# Minibinder substitutions against a Cytophagales DNA topoisomerase

The target is DNA topoisomerase (ATP-hydrolyzing) from Cytophagales, possibly a single domain of it.

Target sequence: MDFEKLDVELSKIVQLRIKLSEITYADPNYDDIEEELHDLEDDLNEEFGDELEGKLEDIYATLVSDNDVLLPSAYLANKYVPMLPDARGVITYDVQGREGVPIESEQFDGQDVRIVLVPNPTRFVMVINGKSLKDLWRSR

Starting binder sequence: QNEEKQFRIFADVFKQKFKSGSPKSFRYYFNQFIAFFRKKNPDGDNPDFIFEVFEFFLELYREFLKERLEQQQ

In silico complex, binder last:
């Protein structure tokens, strides 16, 4: 899998999602940005879907969940919060709240556990009760 | 029993996606989830199954609109 291309494509998707979160439907550019976002999400699923779904299947097996794996774009959050740049100037993101795909397992009975796709590097992150973040898989 | 879990998970994800999107986002996500359910279900080309999934999403949409109207009060 070309992880550098994946990282670039996911970063663009997240930048568009942030842009949409900063404007309203009344903005004259909203429809064009939303359409571009949907096109990029389709490209992500088409180009990287099989490999990312494989990573998710491994994650679900490790977490002992019998839920079906969804398309990778389903794991995108609506709101990404940019973090301070690291030593290389790279910006990654925090995800706050109860976003992402819920996962059900007897290991987590009574807890809200979700998986979110986050860029830089591309990774699947476990969010527990809206706060705790653990990396379940990383592209790098 | 597993199908009920999957519909509940999709309801949660759909509500997240639609909450911040335009009304046109419903069509986009609806078509995406229909395609997903058809691919994952051995009976996915059966018109009765497709209609059942469609009715499920219509009910989710009605619930979402009802909640949105209540929040605007």
């Amino acid at each position: 899998m070309d992880f550098e291309k994946l990282d670039v494509e996911l970063s663009k998707i997240v930048q568009l999602r942030i842009k949409l979160s900063e404007i309203t439907y009344a903005d004259p550019n909203y429809d064009d940005i939303e359409e571009e976002l949907h096109d990029l999400e389709d490209d992500l699923n088409e180009e990287f879907g099989d490999e990312l779904e494989g990573k998710l299947e491994d994650i679900y097996a490790t977490l002992v969940s019998d839920n079906d794996v969804l398309l990778p774009s389903a794991y995108l959050a609506n709101k990404y919060v940019p973090m301070l740049p690291d030593a290389r100037g790279v910006i990654t993101y925090d995800v706050q709240g109860r976003e992402g795909v819920p996962i059900e397992s007897e290991q987590f009975d009574g807890q809200d556990v979700r998986i979110v796709l986050v860029p830089n590097p591309t990774r699947f992150v476990m969010v527990i009760n809206g706060k705790s973040l653990k990396d379940l898989w990383r592209s790098r | 029993q597993n199908e009920e879990k999957q519909f509940r998970i999709f309801a949660d994800v759909f509500k997240q996606k639609f909450k911040s999107g335009s009304p046109k986002s419903f069509r986009y996500y609806f078509n995406q989830f229909i395609a997903f359910f058809r691919k994952k279900n051995p009976d996915g080309d059966n018109p009765d199954f497709i209609f059942e999934v469609f009715e499920f999403f219509l009910e989710l949409y009605r619930e979402f609109l009802k909640e949105r109207l209540e929040q605007q009060q």

Every complex described here is a model, and every binding outcome is a prediction drawn from those models, not a measurement.

## 1. Position 40

The substitution K to R at position 40 leaves predicted affinity about level with the reference, which is the starting design. In the binder's second helix, K40 only grazes target V69, whereas arginine rests against target D68 and forms a salt bridge with it. The new pairing brings no clear benefit, so lysine stays.

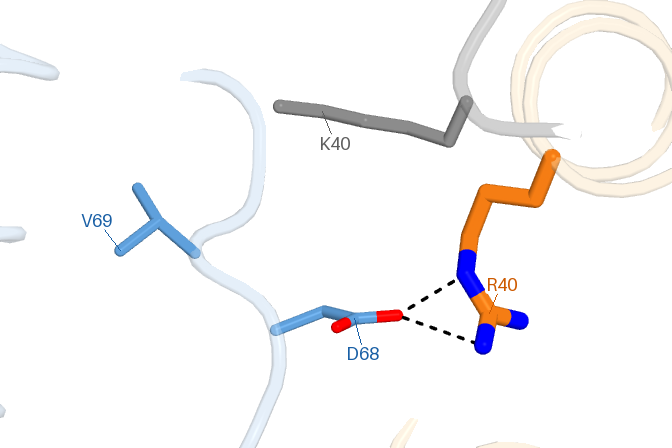
K to R at position 40 near target D68 and V69, with the old side chain gray, the new one orange and target residues blue. These views use one predicted model apiece and draw its polar contacts as dashes; some don't hold up in repeat predictions, and the text doesn't count them.

## 2. Position 16

With Q to F at position 16, the mutant is predicted to bind worse. This first-helix glutamine lies against target E99 and hydrogen bonds to the backbone of G100. Phenylalanine keeps the main-chain bond to target N78 and touches N78, R98 and E99, but cannot make the G100 bond. Binder I9 and D12 also lose packing. A purely nonpolar ring may suit this polar loop poorly.

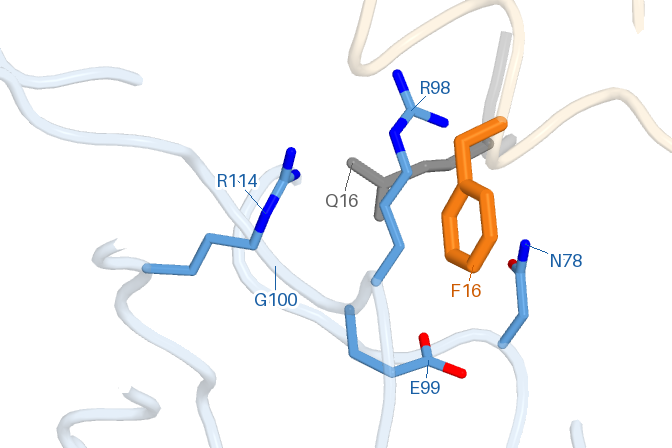
Q to F at position 16, with target N78, R98, E99 and G100.

## 3. Positions 9, 10, 16 and 22

This mutant combines I to K at position 9, F to E at 10, Q to S at 16 and S to L at 22. Its predicted affinity is far lower, and no reliable bound arrangement emerges. In the reference, binder I9 lies against target N67 and P102, and F10 against L70, so charges now replace hydrophobic contacts. Serine shortens the reach at 16, and leucine removes a hydroxyl that bonds to target E34. Any of these could contribute.

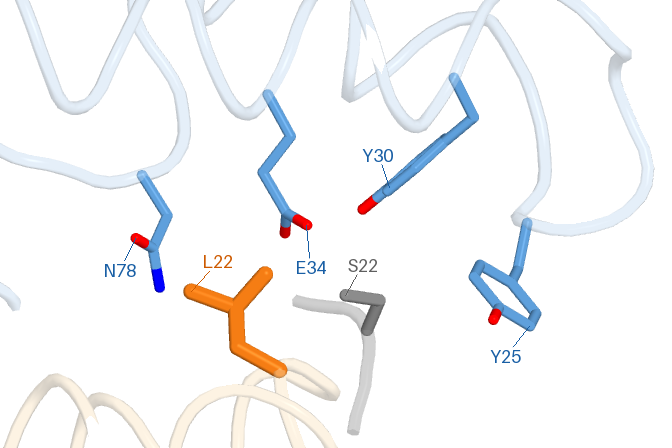
S to L at position 22, overlaid on the reference pose, with target Y25, Y30 and E34.

## 4. Position 13

Changing V to A at position 13 lowers predicted affinity. Both side chains touch target V101 from the first helix, but binder I9 loses target N67 and binder D12 loses P102. The larger valine probably fills this hydrophobic spot better and helps seat the helix.

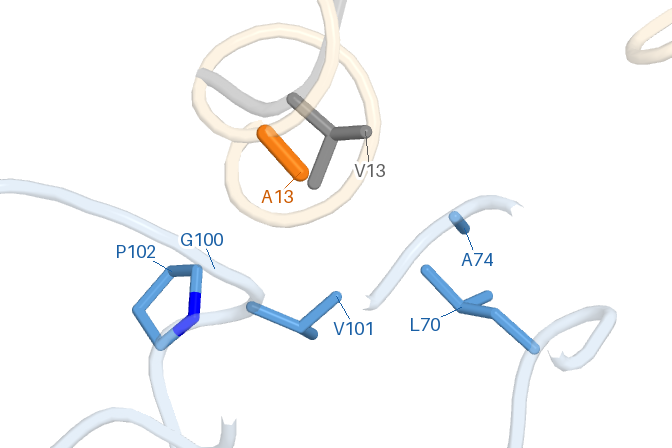
V to A at position 13, with target L70, A74, V101 and P102.

## 5. Positions 5, 6, 32 and 64

Together, K to R at position 5, Q to M at 6, Q to I at 32 and F to I at 64 leave predicted affinity essentially unchanged. Binder R5 keeps the salt bridge to target D66 and adds contact with E104. Binder M6 and I32 only brush target D68 and L71, respectively, where the glutamines sat snugly. Position 64, in the third helix, has no lasting target contact either way. Small gains and losses may cancel, and the reference stays.

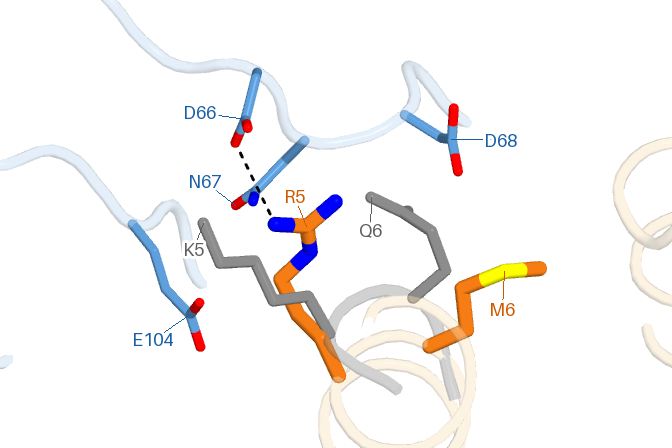
K to R at position 5 and Q to M at position 6, with target D66, D68 and E104.

## 6. Position 25

The mutant with S to Y at position 25 underperforms in silico. The serine, early in the second helix, hydrogen bonds to target E34. Tyrosine instead lies against target E34 and H38 and bonds to the backbone of D31, while binder Q32 shifts from target L71 to D42. The bulky ring may push the helix out of its preferred position.

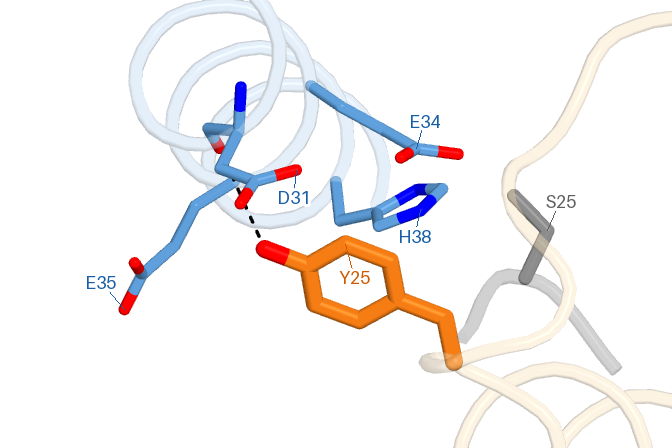
S to Y at position 25, with target D31, E34 and H38.

## 7. Position 6

Substituting Q to Y at position 6 makes no appreciable difference to predicted affinity. Tyrosine keeps the contact with target D68 and extends to L70, but binder F10 loses its own hold on L70. The ring appears to take over a neighbor's contact instead of adding to the interface, and it is not adopted.

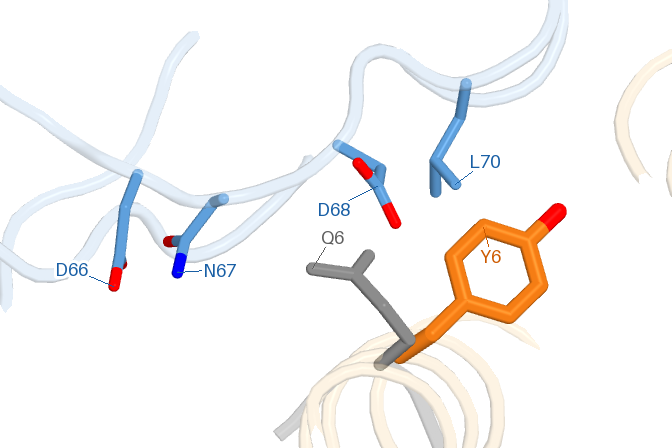
Q to Y at position 6, with target D68 and L70.

## 8. Position 6

With Q to G at position 6, the mutant is predicted to bind about as well as the reference. Packing against target D68 disappears with the side chain. Farther off, binder S22 loses its bonds to target E34, and binder K24 its salt bridge to D31. The contacts do not explain why these losses cost so little. Glutamine is retained.

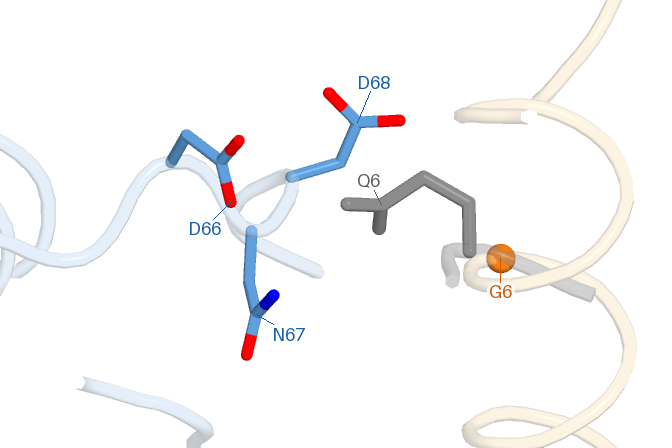
Q to G at position 6, with target D66, N67 and D68.

## 9. Positions 9, 10, 17 and 22

The combination of I to W at position 9, F to I at 10, K to E at 17 and S to I at 22 is predicted to bind far worse. Its placement on the target is too uncertain to assign contacts. In the reference, binder K17 donates hydrogen bonds to the backbone of target S73 and L76, which glutamate cannot do, although it would remove a like-charge pairing with target R17. The hydroxyl at 22 also goes, and the hydrophobic residues at 9 and 10 change shape. Their individual effects cannot be separated.

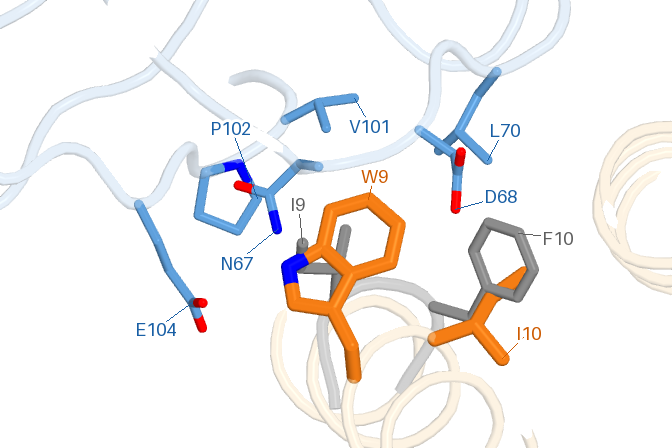
I to W at position 9 and F to I at position 10, with target N67, L70 and P102.

## 10. Positions 6, 12, 17 and 22

Predicted affinity is much lower with Q to T at position 6, D to Y at 12, K to W at 17 and S to D at 22. Modeling does not settle on a dependable complex. Tyrosine cannot preserve the salt bridge from binder D12 to target R114, and tryptophan lacks the amine that bonds to the target backbone. Aspartate at 22 would also face the negative target E34. Each is a plausible cause, but none is isolated.

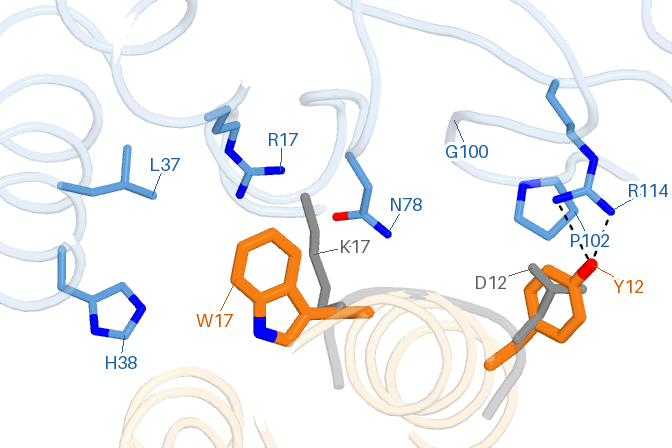
K to W at position 17 and D to Y at position 12, with target R17, N78, P102 and R114.

## 11. Position 28

After Y to E at position 28, the binder underperforms the reference in silico. This second-helix tyrosine lies across target H38 and D42, hydrogen bonding to D42 and the H38 backbone. Glutamate still touches H38 but loses those bonds and brings negative charge close to D42. Repulsion and the missing ring probably outweigh the new contacts made by binder S25, Y29 and Q32.

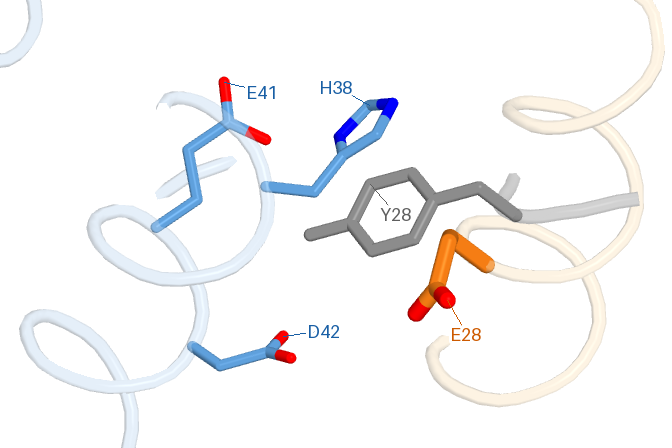
Y to E at position 28, with target H38, E41 and D42.

## 12. Positions 16, 20, 36 and 39

This mutant carries Q to H at position 16, S to V at 20, F to N at 36 and K to R at 39. It is predicted to bind far better and becomes the reference.

In the first helix, H16 gives up the bond to target G100 but hydrogen bonds to N78 and E99 and lies against R98. Unlike phenylalanine, histidine offers a ring with polar nitrogens. Binder V20 adds packing against target N78 and a main-chain bond to Y25. Nearby, binder D12 gains a salt bridge to target R98.

In the second helix, F36 rested on target V69 and L70, whereas N36 touches L70 and L71 and bonds to the L71 backbone. Binder K39 had no persistent partner, but R39 forms a salt bridge with target E53, bonds to the V69 backbone and lies against L71. Both helices seem better matched to the target's polar groups, although no single substitution can take the credit.

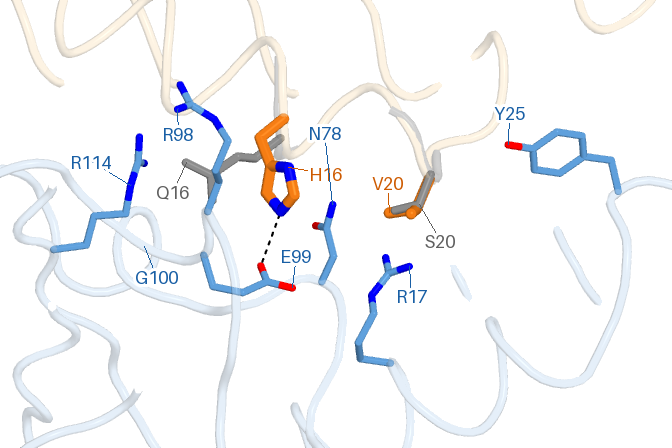
Q to H at position 16 and S to V at position 20, with target Y25, N78, R98 and E99.

## 13. Positions 10, 12, 19 and 39

Combining F to W at position 10, D to E at 12, K to Q at 19 and R to L at 39 gives lower predicted affinity. Binder W10 loses the contact with target L70, and L39 keeps none of the arginine's interactions. Binder E12 preserves the salt bridges to target R98 and R114, while position 19 remains peripheral. Positions 10 and 39 are therefore the likelier causes, though neither is tested alone.

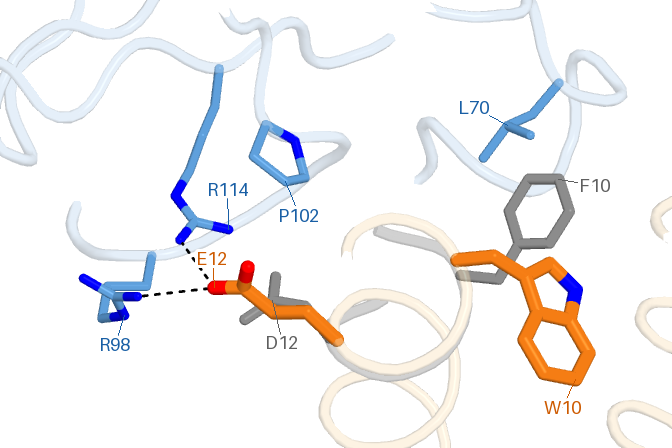
D to E at position 12 and F to W at position 10, with target L70, R98 and R114.

## 14. Position 6

On its own, Q to M at position 6 is predicted to bind worse. In the current reference, binder Q6 hydrogen bonds to target D68 as well as resting on it, whereas methionine only skims D68 and L70. That bond is absent from the starting design, which may explain why this position tolerates substitutions there, including methionine within a combination.

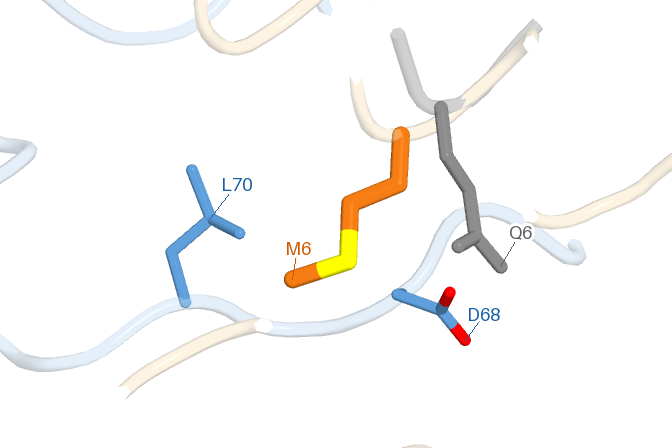
Q to M at position 6, with target D68 and L70.

## 15. Position 40

Predicted affinity is lower with K to E at position 40. In this reference, binder K40 forms salt bridges with target E53 and E57. Glutamate loses them and sits against the like-charged target D68. This acidic patch appears to prefer a positive residue, consistent with arginine being tolerated earlier.

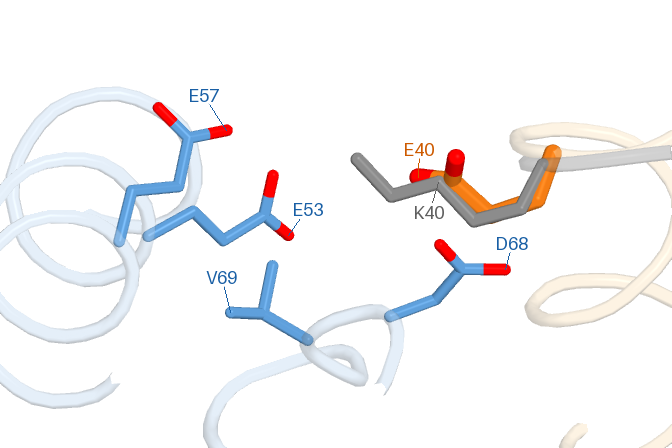
K to E at position 40, with target E53, E57 and D68.

## 16. Position 21

The mutant with G to I at position 21 underperforms by a wide margin in silico. Binder G21, in the turn between the first and second helices, makes a main-chain bond to target Y25. Isoleucine only grazes Y25, and its neighbors suffer too: V20 and S22 lose contacts with target Y30, and S22 loses its main-chain bond to E34. The turn probably needs a backbone shape that glycine adopts easily and a branched residue resists.

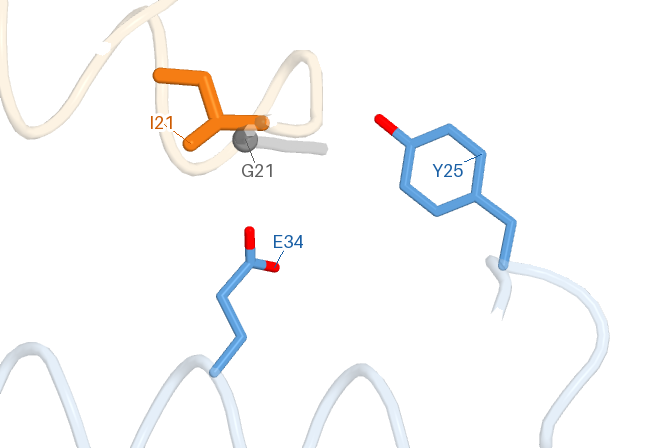
G to I at position 21, with target Y25 and E34.

## 17. Position 2

With N to H at position 2, the mutant outperforms the reference in silico and replaces it. Near the start of the first helix, asparagine hardly reaches target D68, while histidine rests against it and forms a hydrogen bond. Binder N41 also gains a bond to D68, and binder Q6 a contact with target N67. The larger polar side chain seems to secure this end of the interface.

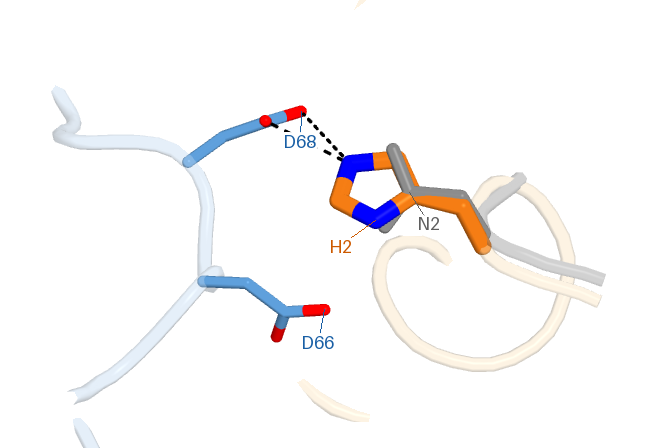
N to H at position 2, with target D66 and D68.

## Final design

The best design overall is mutant 17, which carries H2, H16, V20, N36 and R39. Its predicted affinity is far higher than that of the starting design, and its interface is modeled with confidence.

Final binder sequence: QHEEKQFRIFADVFKHKFKVGSPKSFRYYFNQFIANFRRKNPDGDNPDFIFEVFEFFLELYREFLKERLEQQQ

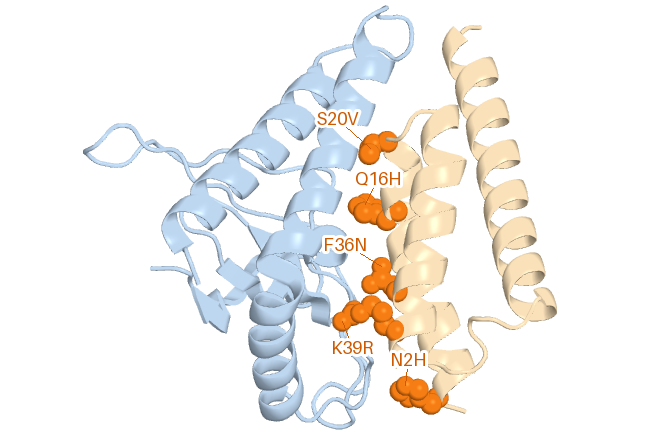
The final complex, with the target pale blue, the binder pale orange and side chains that differ from the start as orange spheres.

## What the predictions favor

Along the binder's first helix, the predictions favor hydrogen-bonding side chains at 2 and 6 for target D68, and histidine at 16 for target N78 and E99. Binder I9, F10 and V13 supply hydrophobic contact with target P102, L70 and V101. An acid at 12 pairs with target R98 and R114, and lysine at 17 bonds to the target backbone.

The turn is best served by glycine at 21, flanked by V20 and S22, which engage target N78, Y30 and E34. In the second helix, the models favor serine at 25, tyrosine at 28 against target H38 and D42, asparagine at 36 for the target L71 backbone, and positive residues at 39 and 40 facing target E53 and E57. Support for positions 9, 10, 12, 17, 20, 22, 36 and 39, and for histidine at 16, rests on modeled contacts and combined substitutions.

Predicted binding suffers with glutamate at 28 or 40, isoleucine at 21, tyrosine at 25, alanine at 13, phenylalanine at 16, or methionine at 6 once the glutamine there bonds to target D68.